A Minibinder Against the Ribonuclease P Protein

The surface covered by the binder was formed from helices and strands of the ribonuclease P protein component from Actinomycetes. It was rich in arginine, with hydrophobic side chains among the charges. All structures and outcomes here came from computational prediction, and none was measured at the bench.

Target sequence: MLSAAHRLRDGATFREAIRRGRRAGRQTLVVHLLVGEPVASQPARVGFVVSRAVGNAVIRNQVKRRLRHLAREHVSSLPGSAVLVVRALPPAANASAAELARDLERCLLRVGAEVTG

Starting binder, 93 residues: GEEEFYDRLDALFSAFFRAVLDEVDENGFDLDDFLDVVEALDLLHAREMREIIREAEEEGLDEDEMEERFARRLERLKRRFFRRIRRAARRAQ

The two are predicted to dock like this:
């Protein structure tokens, strides 16, 4: 995630997206998408979680960096006000870039049936 | 259809998922503990989906029977999670 405007930094919002967002999972990752009230336009926010079970700090940072890169390609397609949380599962540690991209795309399709470009 | 049925099971699991995580938040656990529970619920989701499908095949359950059993099992699991969450919260005090 390069832009600060698209970075999810609030813990309460992070938890809310996980608890109440639409959830979809694949082999390497799970996504949660929470779409807020459309009253005011806000940039979409994206947050990333890599559990300790994925690996050590080096491995977890590598996975997070790969997911951040992949998610950047989708952020403009999200509704304003949206909060997206991407959570890596243990298989992500050994997944190829193509596998992560495929899983992310499938999850986003499942939770964002109303996402239009 | 099959897609609509799996959506019904996913809706049941989503309600259970939310209830358990609401309980975690109400008990004041930090983000790391919250996420540990989320991970446990992910593994549980995969396991419970496999089990209900296997049971339906072995016992000849129809979709309504599968849904009812799935809902009852999730309610029991919810009570178990609530007990564990509350116990852990008392120990952290």
């Amino acid at each position: 995630m390069l832009s600060a405007a698209h970075r999810l930094r609030d813990g309460a919002t992070f938890r809310e997206a996980i608890r109440r967002g639409r959830r979809a999972g694949r082999q390497t990752l799970v996504v949660h998408l929470l779409v807020g009230e459309p009253v005011a336009s806000q940039p979409a926010r994206v947050g990333f979680v890599v559990s300790r079970a994925v690996g050590n700090a080096v491995i977890r940072n590598q996975v997070k960096r790969r997911l951040r890169h992949l998610a950047r390609e989708h952020v403009s397609s999200l509704p304003g006000s949206a909060v997206l949380v991407v959570r890596a599962l243990p298989p992500a540690a050994n997944a190829s870039a193509a596998e992560l991209a495929r899983d992310l795309e499938r999850c986003l399709l499942r939770v964002g049936a109303e996402v239009t470009g | 259809g099959e897609e609509e049925f799996y959506d019904r099971l996913d809706a049941l699991f989503s309600a259970f998922f939310r209830a358990v995580l609401d309980e975690v938040d109400e008990n004041g656990f930090d983000l790391d503990d919250f996420l540990d529970v989320v991970e446990a619920l992910d593994l549980l989701h995969a396991r419970e989906m496999r089990e209900i499908i296997r049971e339906a095949e072995e016992e000849g359950l129809d979709e309504d029977e599968m849904e009812e059993r799935f809902a009852r099992r999730l309610e029991r699991l919810k009570r178990r999670f609530f007990r564990r969450i509350r116990r852990a919260a008392r120990r952290a005090q």

Two binder helices faced the target. On the first, Asp7 and Asp10 paired with target Arg110, while Phe17 lay against target Ile18, Arg23 and His32. On the second, Phe34 and Val38 also met target Ile18. Each mutant carried one substitution in the binder and was compared with the parent sequence, meaning the best design so far.

Asp32Glu lengthened a second-helix acid that only grazed target Arg52. The ranking was essentially unchanged. Glutamate made the same marginal contact, so its extra reach apparently added nothing, and Asp32 stayed.

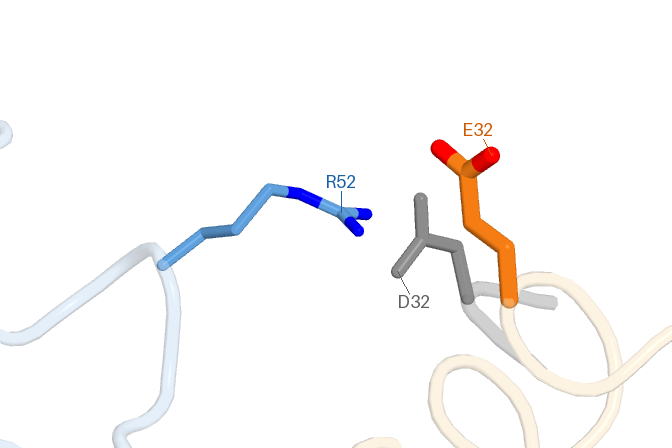
Asp32Glu beside target Arg52, with the old side chain gray, the new one orange and the target residue blue. Here and below, any dashes link polar atoms that lie close in one sampled model; the text follows the consensus of the predictions, so the two can differ.

Leu35Val shortened a second-helix side chain that rested on target Val49. This mutant ranked lower. Valine touched target Val49 and Ser51, so the contacts offered no clear explanation, although its weaker preference for helices may have contributed.

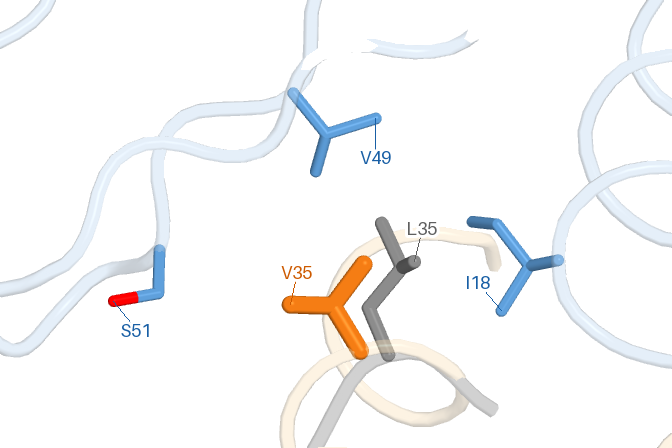
Leu35Val with target Ile18, Val49 and Ser51.

Asp42Asn removed the charge from a second-helix residue that formed salt bridges with target Arg23 and Arg87. The predicted loss was large, and the binder could no longer be placed with confidence. Since asparagine is about the size of aspartate, the missing charge was the likely cause.

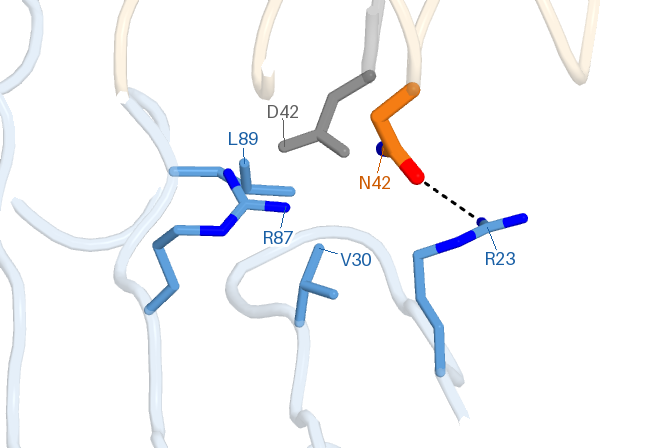
Asp42Asn with target Arg23, Val30, Arg87 and Leu89.

Asp30Glu altered a loop residue joined to target Arg15 by a backbone hydrogen bond. It came out about level with the parent sequence and was not kept. Glutamate merely brushed that arginine, suggesting that the bond had mattered little.

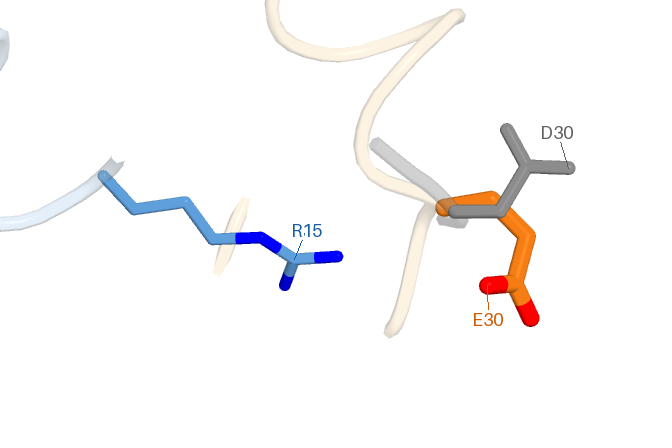
Asp30Glu beside target Arg15.

Leu31Glu put an acid near the start of the second helix, where leucine had scarcely reached target Arg15. The result was a large predicted gain, and this mutant became the parent sequence. Glutamate lay against target Arg15 and formed salt bridges with it and Arg19, a plausible benefit of matching the local charge. The binder also shifted: its Glu3 gained a backbone hydrogen bond with target Arg26, and its Tyr6 settled on target Arg26 and Gln27. Meanwhile, binder Arg18 lost its packing against target Arg20, and binder Leu21 and Asp22 lost their interactions with target Arg19.

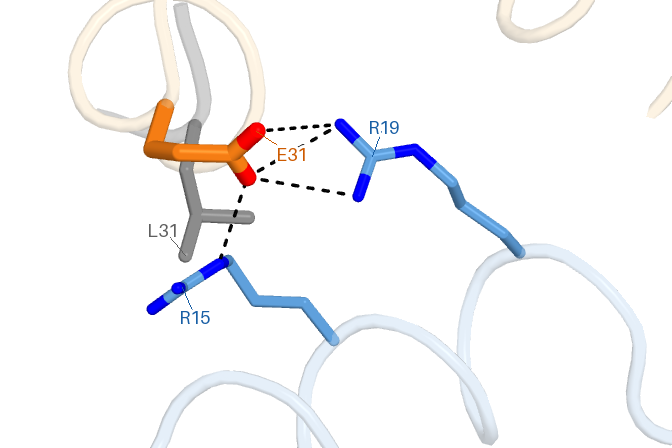
Leu31Glu with target Arg15 and Arg19, the old binder superimposed on the new pose.

Phe34Asp exchanged a second-helix ring lying against target Arg15, Ile18 and Arg19 for a small acid. It came out behind in the prediction. Aspartate touched target Arg19 and formed a salt bridge with it, but this probably could not replace the ring's broad nonpolar contact.

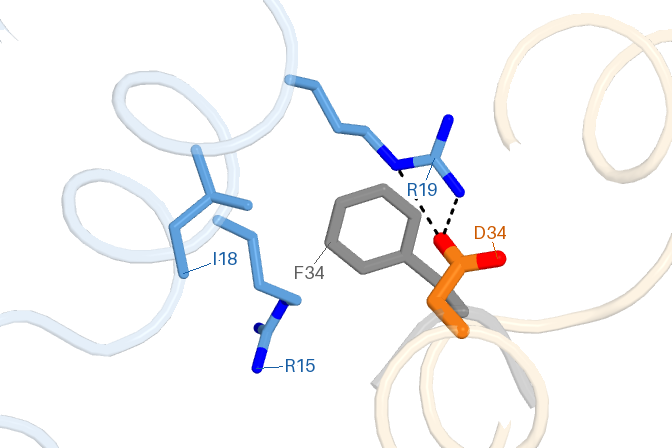
Phe34Asp with target Arg15, Ile18 and Arg19.

Tyr6Thr replaced the first-helix ring that leaned on target Arg26 and Gln27. The mutant ranked far lower. Threonine found no lasting contact, the pose shifted, and binder Asp7 lost its salt bridges to target Arg26 and Arg106. The tyrosine may have helped hold this end of the helix in place.

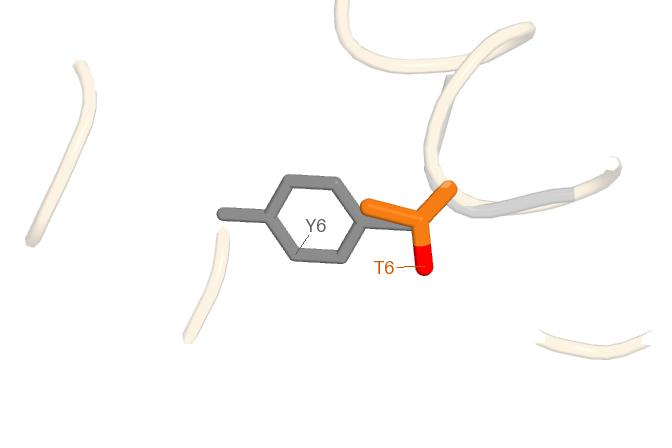
Tyr6Thr, with the old binder overlaid on the new pose and no target residue near enough to draw.

Asp42Phe put an aromatic ring where aspartate now paired with target Arg87 and touched Leu89. A large predicted loss followed, with no reliable placement of the binder. Both a similarly sized amide and a bulky ring had thus fared badly here, pointing to a need for the negative charge.

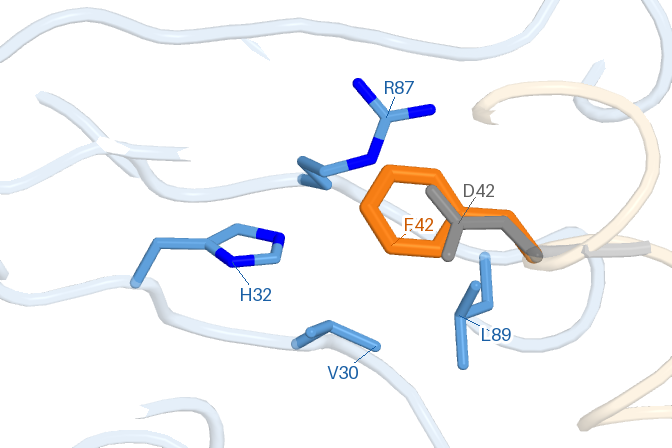
Asp42Phe overlaid on the earlier pose, with target Val30, His32, Arg87 and Leu89.

Val38Asp introduced a charge where the second helix pressed against target Arg87. It ranked lower, even though aspartate formed a salt bridge with that arginine and touched target Ile18. Stripping water from an acid beside a hydrophobic residue may have cost more than the pairing returned.

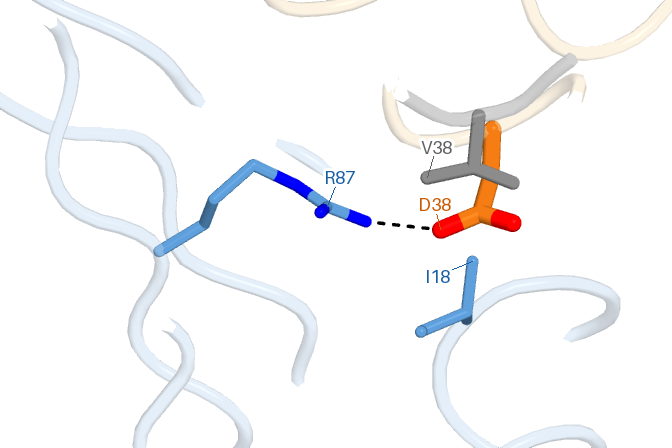
Val38Asp with target Ile18 and Arg87.

Tyr6Phe removed only the hydroxyl from the ring resting on target Arg26 and Gln27. This mutant came out far behind in the prediction. Like threonine, phenylalanine kept no steady hold on the target. An aromatic ring alone seemed insufficient, although the contacts did not reveal the hydroxyl's role.

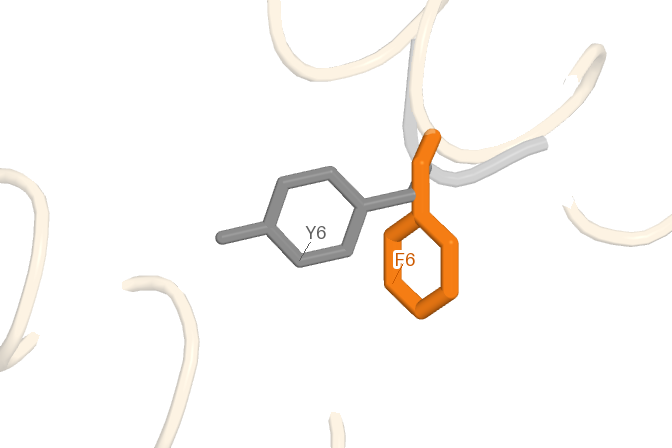
Tyr6Phe, with the old binder overlaid on the new pose and no target residue within drawing range.

Ser14Asn enlarged a first-helix residue that was hydrogen-bonded to target Arg23. The predicted loss was large. Asparagine still bonded to that arginine, but the binder moved, and its Tyr6 left target Arg26 and Gln27. The larger side chain probably did not fit the parent's close approach.

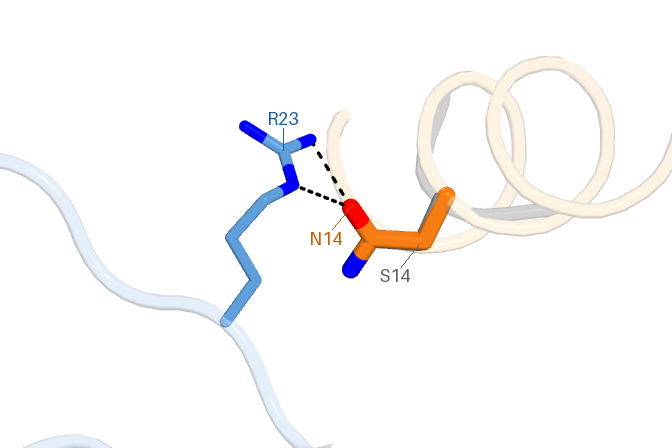
Ser14Asn with target Arg23, the old binder superimposed on the new pose.

Asp7Asn neutralized a first-helix acid that formed salt bridges with target Arg26, Arg106 and Arg110. It ranked far lower. Asparagine made only a hydrogen bond to target Arg110, and binder Glu3 and Tyr6 lost contacts with target Arg26. The charge appeared to anchor this whole region.

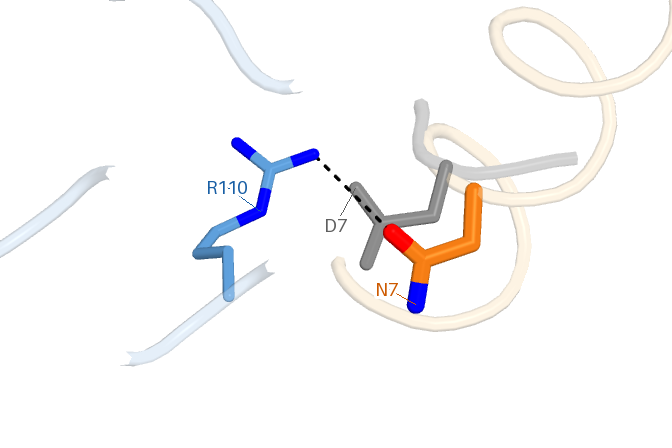
Asp7Asn with target Arg110, the old binder superimposed on the new pose.

Asp7Gln placed a longer neutral amide where aspartate engaged those same target arginines. The mutant came out far behind in the prediction. Glutamine made no persistent contact, the pose shifted, and binder Tyr6 again lost its packing. Extra length seemed unable to compensate for the missing charge.

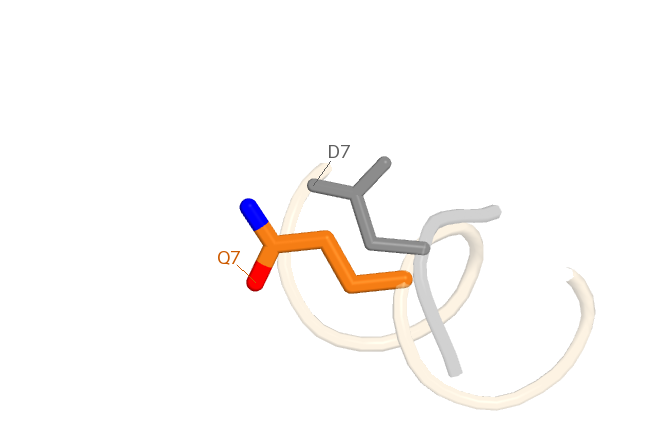
Asp7Gln, with the old binder overlaid on the new pose and no target residue close enough to show.

Ala46Val enlarged a second-helix residue that only just reached target Pro91. It ranked higher and became the parent sequence, with Glu31 retained. Valine nestled against target Leu89 and Pro91, and binder His45 gained a hydrogen bond to the backbone of target Arg26. The added methyl groups probably filled nonpolar space that alanine had left open.

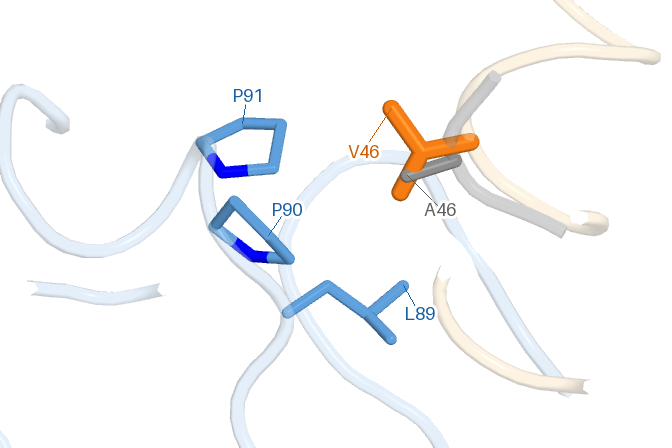
Ala46Val with target Leu89, Pro90 and Pro91.

Asp7Glu lengthened the acid paired with target Arg26, Arg106 and Arg110. The prediction was about even, and Asp7 stayed. Glutamate kept salt bridges to target Arg26 and Arg106 and lay against Arg26 and Arg110. Set beside the two amides, this suggested that charge mattered more than length.

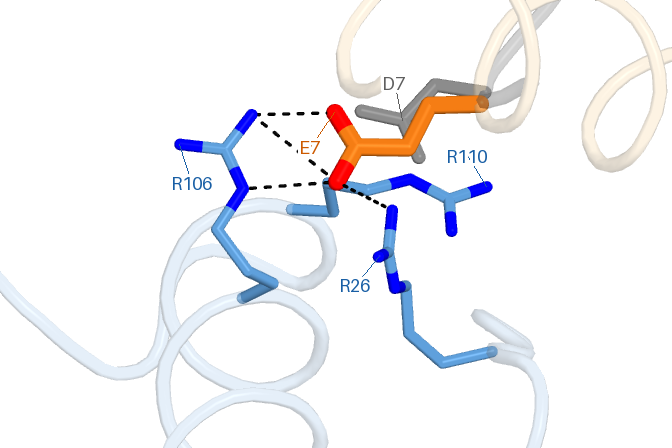
Asp7Glu with target Arg26, Arg106 and Arg110.

Phe13Trp enlarged a first-helix ring that sat against target Arg23. It brought a large predicted loss. Tryptophan hardly met that arginine, binder Asp10 lost its packing against target Arg110, and binder His45 lost contacts with target Gly25 and Arg26. The bulkier ring may have disturbed the seating of both helices.

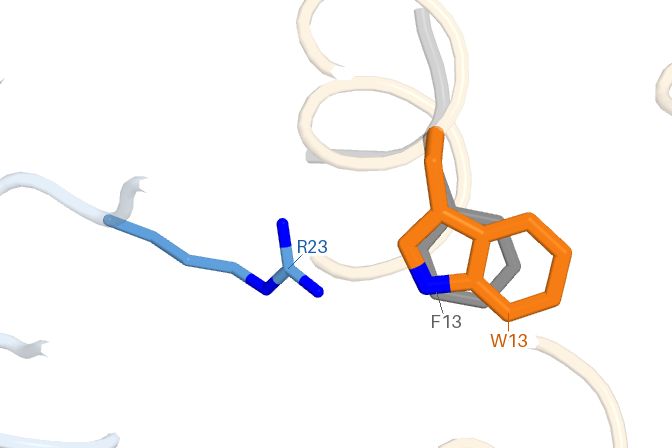
Phe13Trp beside target Arg23.

Glu31Asp shortened the acid that bridged target Arg15 and Arg19. There was no appreciable predicted gain or loss, so Glu31 remained. Aspartate kept the packing and salt bridge with target Arg15, suggesting that the bridge to Arg19 was dispensable.

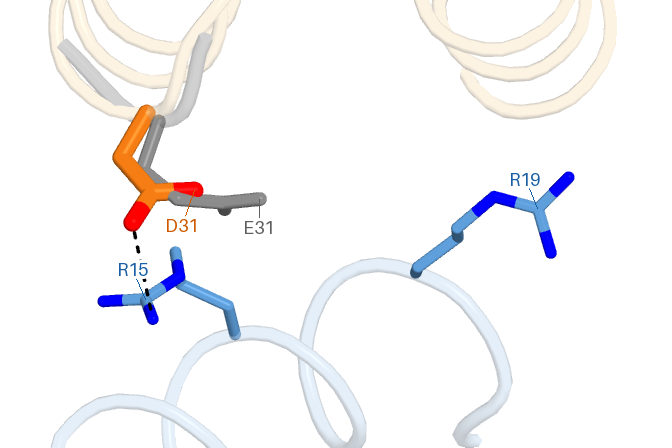
Glu31Asp with target Arg15 and Arg19.

The best design overall carried Leu31Glu and Ala46Val. It ranked far higher than the starting binder, and its interface was predicted with confidence.

Final binder: GEEEFYDRLDALFSAFFRAVLDEVDENGFDEDDFLDVVEALDLLHVREMREIIREAEEEGLDEDEMEERFARRLERLKRRFFRRIRRAARRAQ

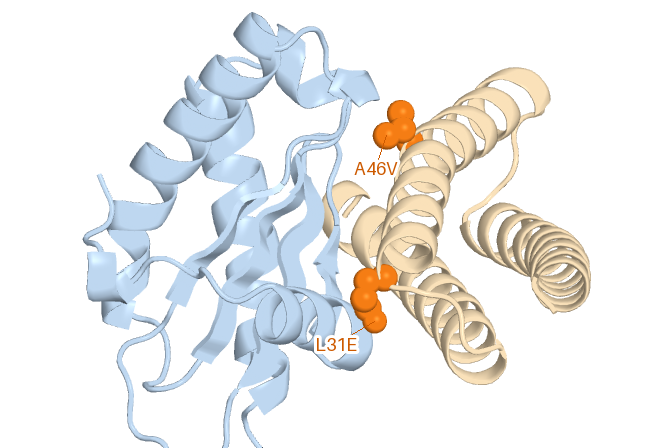
The final complex, with the target pale blue, the binder pale orange, and the Leu31Glu and Ala46Val side chains as orange spheres.

Against this target, the predictions favored acids at particular binder positions: 7, facing target Arg26, Arg106 and Arg110; 31, facing target Arg15; and 42, facing target Arg87. Either acid served at 7 and 31. They also favored nonpolar packing, with binder Phe13 on target Arg23, binder Phe34 across target Arg15, Ile18 and Arg19, binder Val38 on target Arg87, and binder Val46 against target Leu89 and Pro91. Among the residues tried, the binder did best with tyrosine at 6, the small serine at 14 and leucine at 35.

The predictions disfavored neutralizing binder positions 7 or 42, enlarging 13 or 14, and replacing Tyr6, even with phenylalanine. They also disfavored aspartate at 34 and 38 despite its new salt bridges. Even on this arginine-rich surface, an added acid was favored where the old side chain had made little contact, and disfavored where it replaced established hydrophobic packing.